# An antibody Fv against a Bradyrhizobium transcriptional regulator

The starting design was an antibody Fv that sat mainly on one helix of its target, a transcriptional regulator from Bradyrhizobium, with VH making most of the contacts. All structures here were modelled, and all binding outcomes are predictions drawn from those models, not measurements.

Target: MIKKRNRTRPVLTLQERLNKFTQEARAAAKKLPAGTERHMLLQKARDGEAASEMERWLSSHDLQSPK

Starting design: VH: QVQLVESGGGVVQPGRSLRLSCAASGFTFSLYSMHWVRQAPGKGLEWVAVIGLDGSNKYYADSVKGRFTISRDNSKNTLYLQMNSLRAEDTAVYYCARQGFDPGTGSFTLDIWGQGTMVTVSS VL: DIQMTQSPSTLSASVGDRVTITCRASQSVSSYLAWYQQKPGKAPKLLIYKASNLESGVPLRFSGSGSGTEFTLTISSLQPDDFATYYCQQIYYSWTFGQGTKVEIK

The predicted pose of the binder on its target:
């Protein structure tokens, strides 16, 4: 976000939002015993990591393949 | 069940407009880049456009630049293609496709495709 | 702009044959190449990503190889289900498809 109209809270970049989503899913998973719900939260964290890589690659100036 | 379903195709005259929709289900739509790919009758695949996760990054094939607009509404799990100033050469089946990412190889591919919607541009 | 050229354009083969399809890029795309299968009236299906990795659920008779500008898709023993059109796609600079290779029954 490069433009602000209201200053009630900080504007996070897409990468920061994806990182926060990933970290929150992992933290929630750590509070649960092994099982289906824990597995689903760990998968959400992996999905957030993949999304971050997809967006980073798409945002590159050269559209080069991701590392 | 992961699924993409296109709609909005039809027969239109040259110079007219159409808007295609692609309804996504079975996955977290907002975490995926999305594409349009088209195929003229009896011809090969042609990439048309891509849109990033929040709609801020968009890229187009030269053949459609300035005439087509890709967009998405993440609250409705829907991808769009606004097609203006249609020409006969735009006649094709239009597919929406999801861009997958494999972290093990660091590769992006079109891993899920819809069944397509037909657009015919003729007088 | 990168051109992707497949050869042959059409291939006739019998069940049990070893089939090889080639894809040439006009400049290096490293290993960032995918292969897709398409049957008439159906959407394309991803077979191989990053030149040599099989997508989940793809039969082991399919394999891919190559890097840079030259890539191959191989079907070790052709089955009836494999008669289709195959497309390569580079994903290094953008999303360019090859023109396709149709595999027909002999």
């Amino acid at each position: 976000m490069i433009k602000k109209r209201n200053r009630t809270r900080p504007v996070l970049t897409l990468q920061e939002r994806l990182n926060k989503f990933t970290q929150e899913a992992r933290a929630a998973a750590k509070k649960l015993p092994a099982g289906t719900e824990r597995h689903m939260l760990l998968q959400k964290a992996r999905d957030g990591e993949a999304a971050s890589e997809m967006e980073r690659w798409l945002s590159s100036h050269d559209l080069q393949s991701p590392k | 069940q992961v699924q993409l379903v296109e709609s909005g195709g039809g027969v239109v005259q040259p110079g007219r407009s159409l808007r295609l929709s692609c309804a996504a289900s079975g996955f977290t739509f907002s975490l995926y880049s999305m594409h349009w790919v088209r195929q003229a009758p009896g011809k090969g695949l042609e990439w048309v456009a891509v849109i990033g996760l929040d709609g801020s990054n968009k890229y187009y094939a030269d053949s459609v630049k300035g005439r087509f607009t890709i967009s998405r509404d993440n609250s409705k799990n829907t991808l769009y293609l606004q097609m203006n100033s249609l020409r006969a050469e735009d006649t094709a089946v239009y597919y929406c496709a999801r861009q997958g990412f494999d972290p093990g190889t660091g590769s992006f591919t079109l891993d899920i495709w819809g069944q397509g919607t037909m657009v015919t541009v003729s007088s | 702009d990168i051109q992707m050229t497949q050869s042959p354009s059409t291939l006739s083969a019998s069940v049990g044959d070893r089939v090889t399809i080639t894809c040439r890029a006009s400049q290096s795309v490293s290993s960032y190449l995918a292969w897709y299968q398409q049957k008439p009236g159906k959407a394309p299906k991803l077979l191989i990503y990053k030149a040599s990795n099989l997508e989940s659920g793809v039969p082991l008779r399919f394999s891919g190889s190559g890097s840079g500008t030259e890539f191959t898709l191989t079907i070790s023993s052709l089955q009836p289900d494999d008669f289709a059109t195959y497309y390569c796609q580079q994903i290094y600079y953008s999303w360019t498809f090859g023109q396709g290779t149709k595999v027909e029954i002999k």

Numbering is sequential along each chain. Residues labelled VH or VL are the binder's, and all others are the target's.

VH L31 lay against D47 and A51, and VH L53 against L18, A51 and E55. VH N57 hydrogen-bonded to E55 and S59, while VH D54 sat near the like charge of E55. VH F101 and VH F108 covered A50, E53, M54 and W57, and VH Y59 and VL W95 met L58. Each variant was built on the best design so far, the reference, and compared with it.

## The helix face and its edges

For the variant with Y to L at VH position 59 and Y to M at VL position 93, predicted binding persisted about unchanged. VH Y59 had hydrogen-bonded to the L58 backbone and packed against L63, which VL Y93 only grazed. Neither replacement kept a steady contact, so these tyrosines seemed dispensable in this setting. The starting design remained the reference.

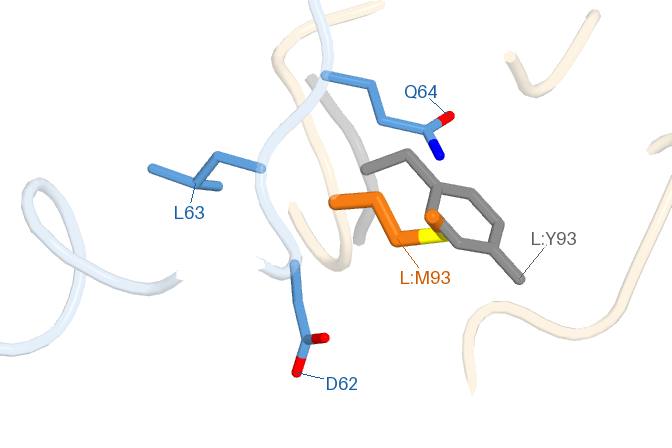
Y to M at VL position 93 near target D62, L63 and Q64, with the old side chain gray, the new one orange and the target's residues blue. Throughout, dashed lines are the polar contacts of just the one model drawn; the discussion ignores those that don't recur across predictions.

With G to T at VH position 52, Q to F at VH position 99, F to Y at VH position 108 and Y to H at VL position 32 in place, predicted binding fell. VH G52 had lain close to E55 and L58, and VH F108 against E53, M54 and W57. Added bulk or a hydroxyl may have fitted poorly there, but the model gave no reliable placement to check. The set was dropped.

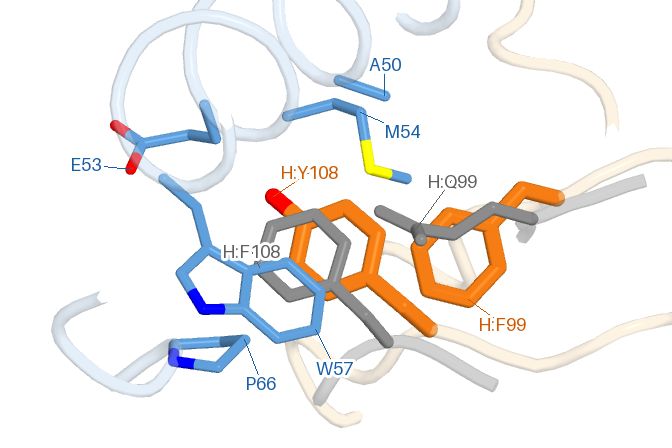
F to Y at VH position 108 and Q to F at VH position 99, with target A50, E53, M54, W57 and P66.

The combination of G to L at VH position 52, S to P at VH position 56 and N to D at VH position 57 seemed to hurt computed binding, and was discarded. Its pose was uncertain. Aspartate could have put a negative charge where VH N57 had bonded to E55, while leucine and proline could have distorted CDR-H2.

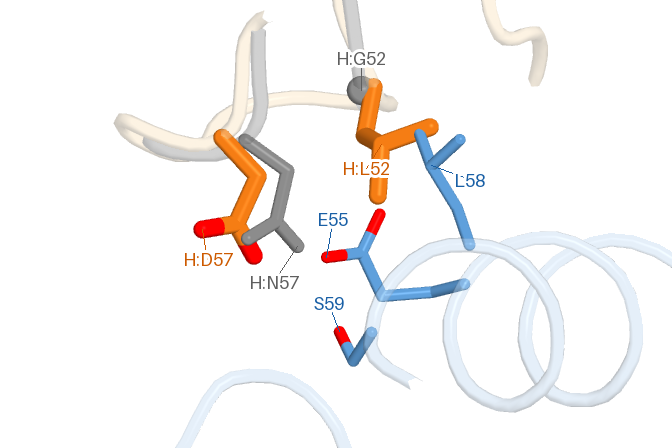
N to D at VH position 57 and G to L at VH position 52, laid onto the earlier pose beside target E55, L58 and S59.

Next came P to Y at VH position 103, G to E at VH position 104 and I to Y at VL position 91. Predicted binding was essentially unaffected. Unlike the proline, VH Y103 reached the target, hydrogen-bonding around R46 and D47 and packing on R46 and A50. VH E104 made no steady contact, and VL Y91 formed a backbone hydrogen bond to S65 as the pose shifted. The extra contacts brought no clear benefit, and the reference stayed.

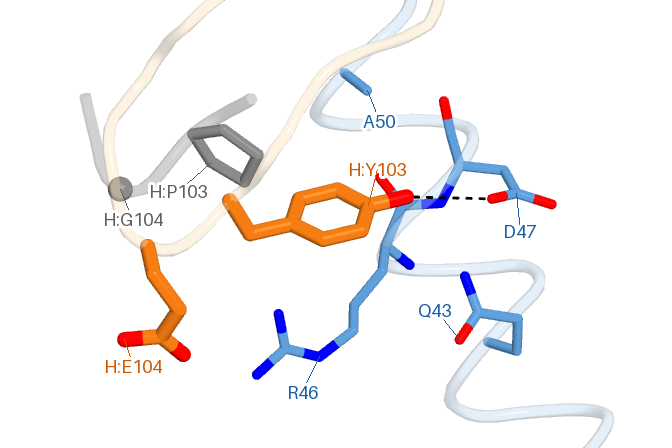
P to Y at VH position 103 and G to E at VH position 104, with target Q43, R46, D47 and A50.

The way I saw it, Y to D at VL position 32 was a non-event for predicted binding. Neither residue touched the target steadily, which probably explained the tolerance. The pose moved, bringing VH W47 and VL S94 onto P66 and VH Q99 onto W57, but the mutation was not kept.

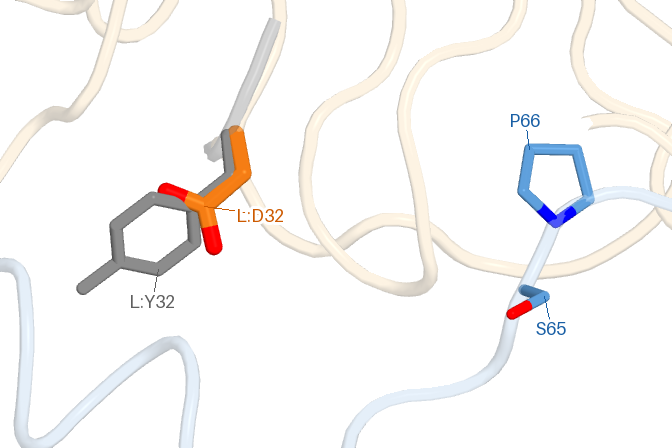
Y to D at VL position 32, with target S65 and P66.

For the variant with Y to P at VH position 32, G to R at VH position 52, L to M at VH position 53 and Y to N at VL position 93, modelled binding deteriorated. No dependable pose emerged. An arginine in place of the tiny VH G52 might have displaced neighbouring VH position 53 from A51 and E55, though the proline could equally have bent CDR-H1. Nothing was carried forward.

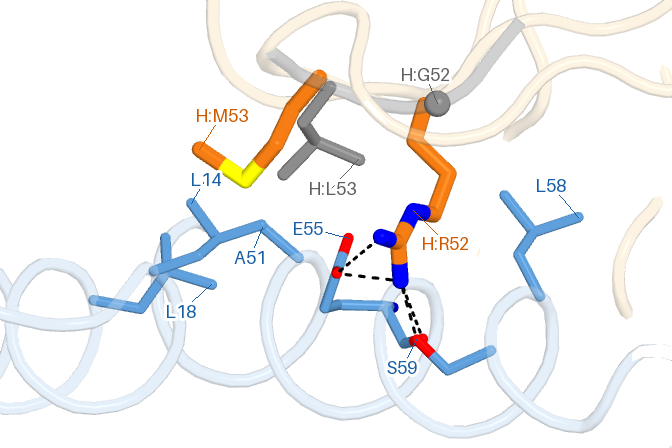
L to M at VH position 53 and G to R at VH position 52, with target L14, L18, A51, E55, L58 and S59.

With L to Q at VH position 31, Y to N at VH position 32, N to Q at VH position 57 and F to A at VH position 108 in place, predicted binding fell sharply. The rejected variant could not be placed with confidence. It had stripped nonpolar surface from the side chains facing A51, M54 and W57, a plausible cause that could not be pinned on one mutation.

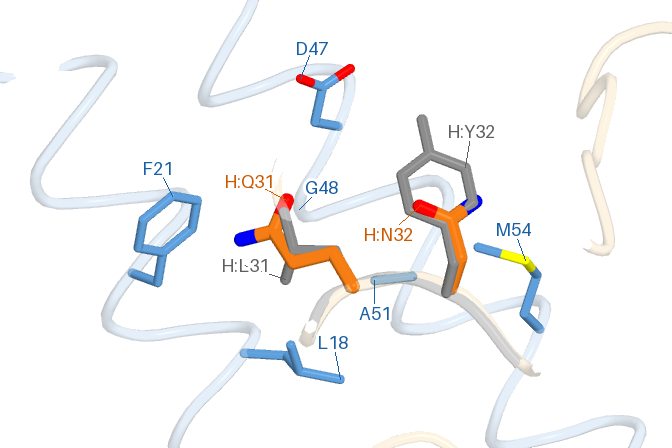
L to Q at VH position 31 and Y to N at VH position 32, laid onto the earlier pose near target L18, F21, D47, G48, A51 and M54.

## The VH loops around A50, M54 and L58

On its own, F to Y at VH position 101 seemed to help predicted binding, and this variant became the reference. Both rings packed on A50 and E53, while a shift in pose brought VH D54 against L14. A hydroxyl may suit a ring lying beside a charged residue, but no new hydrogen bond appeared, so the contacts did not fully explain the gain.

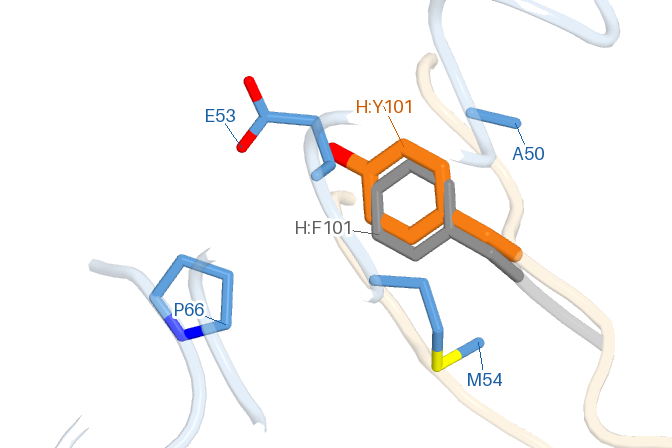
F to Y at VH position 101, with target A50, E53, M54 and P66.

I then looked at G to A at VH position 52 together with Y to R at VH position 101. Predicted binding was greatly diminished, the pose became unreliable, and the pair was dropped. Arginine might look like a natural partner for E53, but it gave up the flat ring over A50. The alanine could also have been responsible, by crowding E55 and L58.

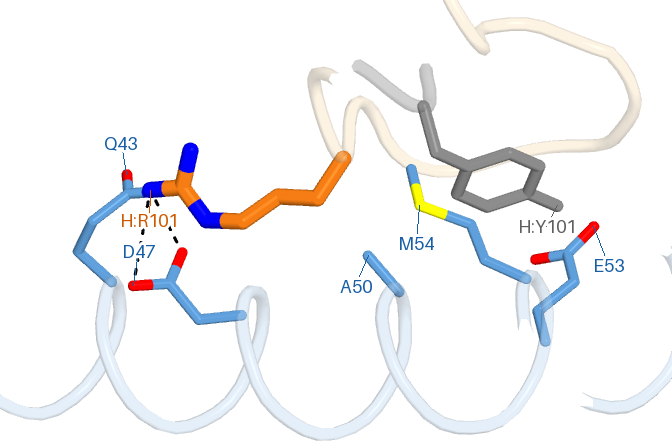
Y to R at VH position 101, with target Q43, D47, A50, E53 and M54.

To my eye, L to F at VH position 31 with N to I at VH position 57 was a gain for predicted binding, and both entered the reference. VH L31 had been touching F21, D47 and A51, and the larger ring added L18 and G48. VH I57 lost the hydrogen bonds to E55 and S59 but packed on L58 and S59. Nonpolar coverage apparently outweighed those bonds, even though VH L53 lost its packing on L18, and VH V50 and VH Y59 theirs on L58.

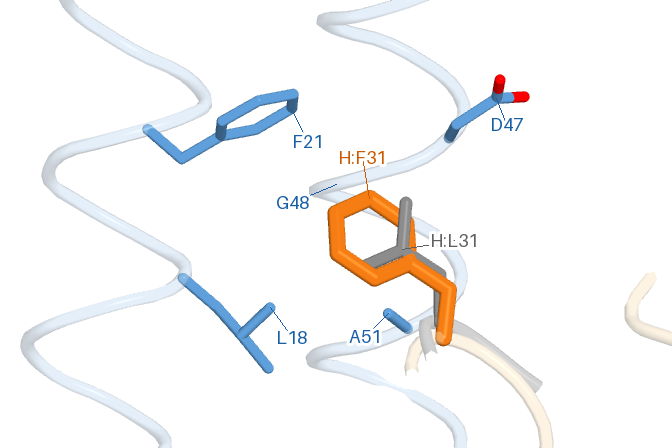
L to F at VH position 31, with target L18, F21, D47, G48 and A51.

For the variant with S to V at VH position 33, S to G at VL position 30 and Y to K at VL position 92, binding probably improved in the model, and all three were kept. Serine had packed only on M54, whereas VH V33 spanned M54 and L58. VL G30 stayed out of contact, and VL K92 merely brushed H61 and D62. VH Y32 took up packing on M54 as VH L53 left it, and VH V50 and VH Y59 regained L58. The valine looked the likeliest contributor, though it was never tested alone.

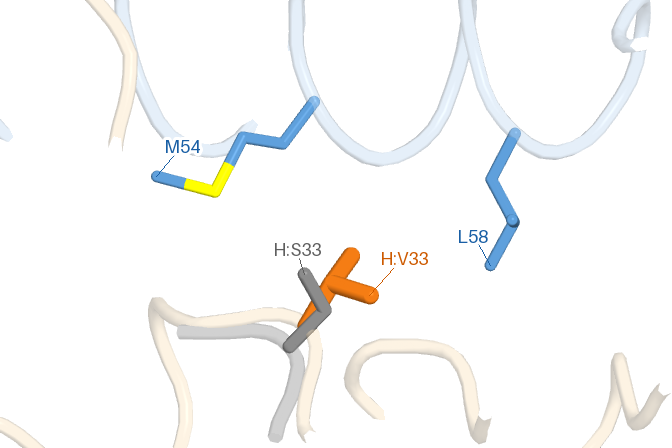
S to V at VH position 33, with target M54 and L58.

With V to Y at VH position 50, I to L at VH position 51 and Y to E at VL position 93 in place, computed binding dropped. VH Y50 reached W57 as well as L58, but the pose shifted and VH L53 lost its packing and backbone hydrogen bond with E55. VH L51 no longer grazed L58, and VL E93 gave up the tyrosine's packing on P66. The bulkier VH residue may have pushed CDR-H2 out of position, and the reference stood.

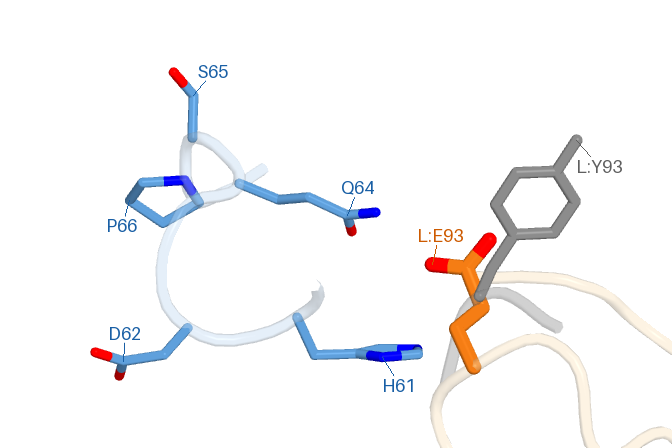
Y to E at VL position 93, with target H61, D62, Q64, S65 and P66.

Changing Q to V at VH position 99 seemed not to matter for predicted binding. Glutamine had packed on W57 and valine packed on M54 instead, while VL Y93 lost P66. It looked like a roughly even trade and was not adopted.

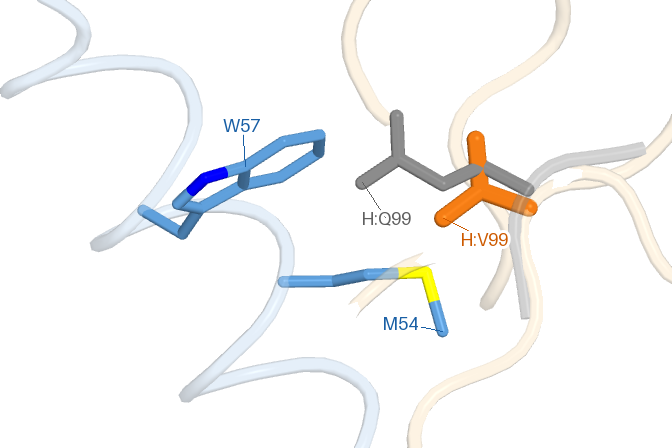
Q to V at VH position 99, with target M54 and W57.

## CDR-H2, the target's tail and CDR-H1

The next variant combined G to A at VH position 52, L to G at VH position 53 and Y to H at VH position 59. Predicted binding was strongly diminished, and it was rejected. VH A52 only grazed L58, and VH G53 lost the leucine's packing on L14, A51 and E55 along with its backbone hydrogen bond. VH H59 kept L63 but let go of L58. Since an earlier variant had tolerated losing VH Y59, I suspected positions 52 and 53 more.

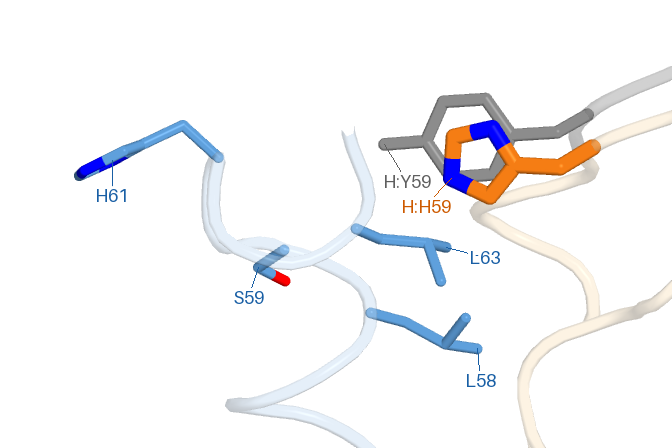
Y to H at VH position 59, with target L58, S59, H61 and L63.

As I read it, G to N at VH position 52 with Y to F at VL position 93 was a loss for predicted binding. VH N52 gained a hydrogen bond and packing with E55, but VH L53 lost both of its own with that residue, while picking up L18. The asparagine seemed to displace an existing contact. VL F93 also left P66 and only brushed Q64. Neither mutation was retained.

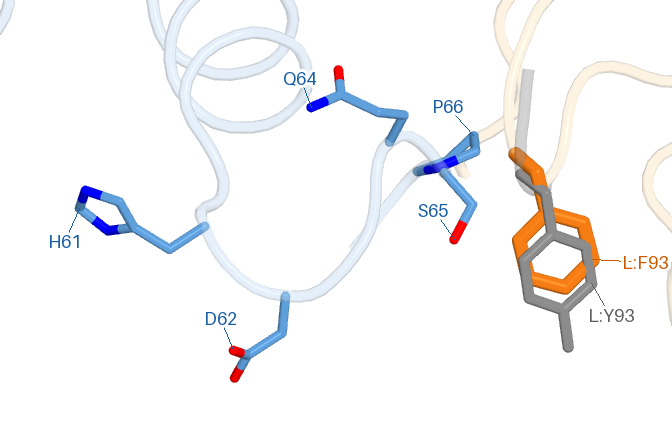
Y to F at VL position 93, with target H61, D62, Q64, S65 and P66.

For the variant with Q to V at VH position 99, G to N at VH position 106, I to D at VL position 91 and S to G at VL position 94, predicted binding improved, making it the reference. VH V99 now packed on both M54 and W57, while VH N106 stayed clear of the target. VL positions 91 and 94 had only grazed W57 and L63. Now both formed backbone hydrogen bonds with H61, and VL G94 also bonded backbone to backbone with D62. VL I2 and VL Q27 engaged S65, and VL Y93 packed on D62. The valine had been neutral alone, so I inferred that a closer fit of CDR-L3 to the tail helped, perhaps through glycine's flexibility.

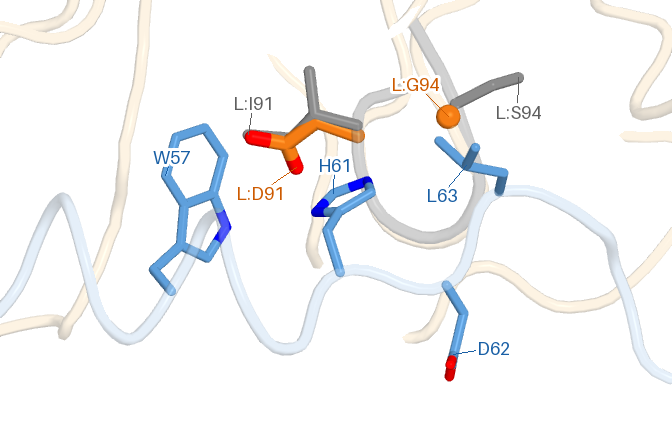
S to G at VL position 94 and I to D at VL position 91, with target W57, H61, D62 and L63.

With F to I at VH position 31, Y to W at VH position 32 and F to W at VH position 108 in place, predicted binding fell. VH I31 kept L18, F21 and D47 but lost G48 and A51, and VH W32 packed on D47 instead of M54. VH W108 kept the phenylalanine's partners, yet VH V99 lost W57 and VL D91 lost its bond to H61. Thinner coverage at one spot and crowding at another could both have contributed, and the set was dropped.

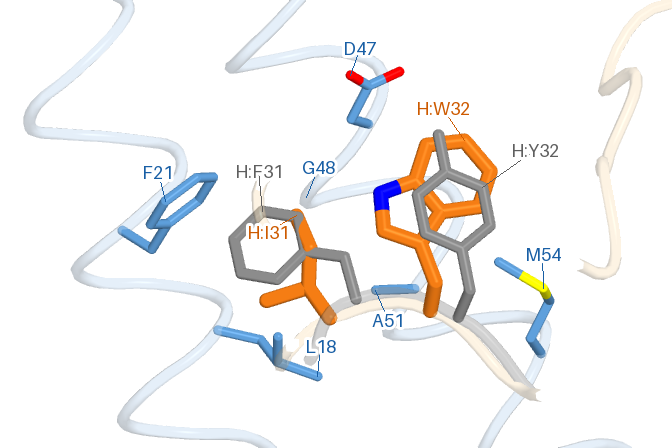
F to I at VH position 31 and Y to W at VH position 32, with target L18, F21, D47, G48, A51 and M54.

## What this target wants from a binder

The best design overall was the variant that introduced VL D91 and VL G94. It also carried VH F31, V33, I57, V99, Y101 and N106, plus VL G30 and K92. Its modelled interface was confident, and its predicted binding was far better than the starting design's.

Final design: VH: QVQLVESGGGVVQPGRSLRLSCAASGFTFSFYVMHWVRQAPGKGLEWVAVIGLDGSIKYYADSVKGRFTISRDNSKNTLYLQMNSLRAEDTAVYYCARVGYDPGTNSFTLDIWGQGTMVTVSS VL: DIQMTQSPSTLSASVGDRVTITCRASQSVGSYLAWYQQKPGKAPKLLIYKASNLESGVPLRFSGSGSGTEFTLTISSLQPDDFATYYCQQDKYGWTFGQGTKVEIK

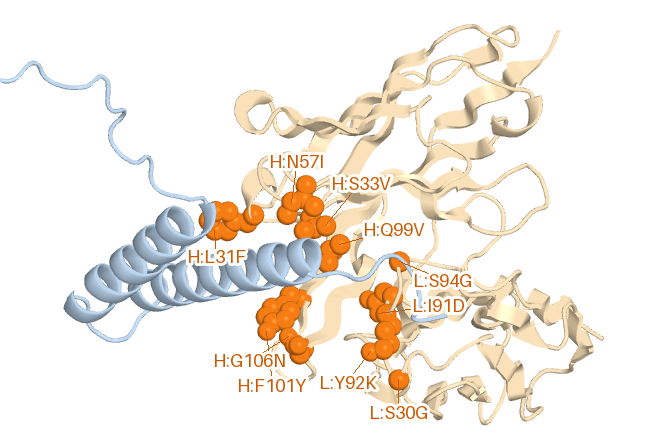
The whole final complex, with the target pale blue, the binder pale orange and side chains that differ from the start as orange spheres.

The predictions favored nonpolar side chains fitted along the helix. Rings suited VH position 31 over L18, F21 and A51, VH position 101 over A50 and E53, and VH position 108 over M54 and W57. Only the preference for tyrosine over phenylalanine at VH position 101 was shown in isolation. Compact, branched residues at VH positions 33, 50, 57 and 99 covered M54, W57 and L58, while VH L53 packed on L14 and A51 and held E55. At the tail, the models favored backbone hydrogen bonds from VL D91 and VL G94, flanked by packing from VL Y93 and VL W95.

The predictions argued against replacing VH G52, since every variant that did so fared worse, although always alongside other mutations. They also disfavored sets that shrank the main packing residues, enlarged VH V50 or VH F108, or disturbed the hold of VH L53 on E55. An added hydrogen bond was not enough by itself, and the favored designs kept the helix covered while extending the interface along the tail.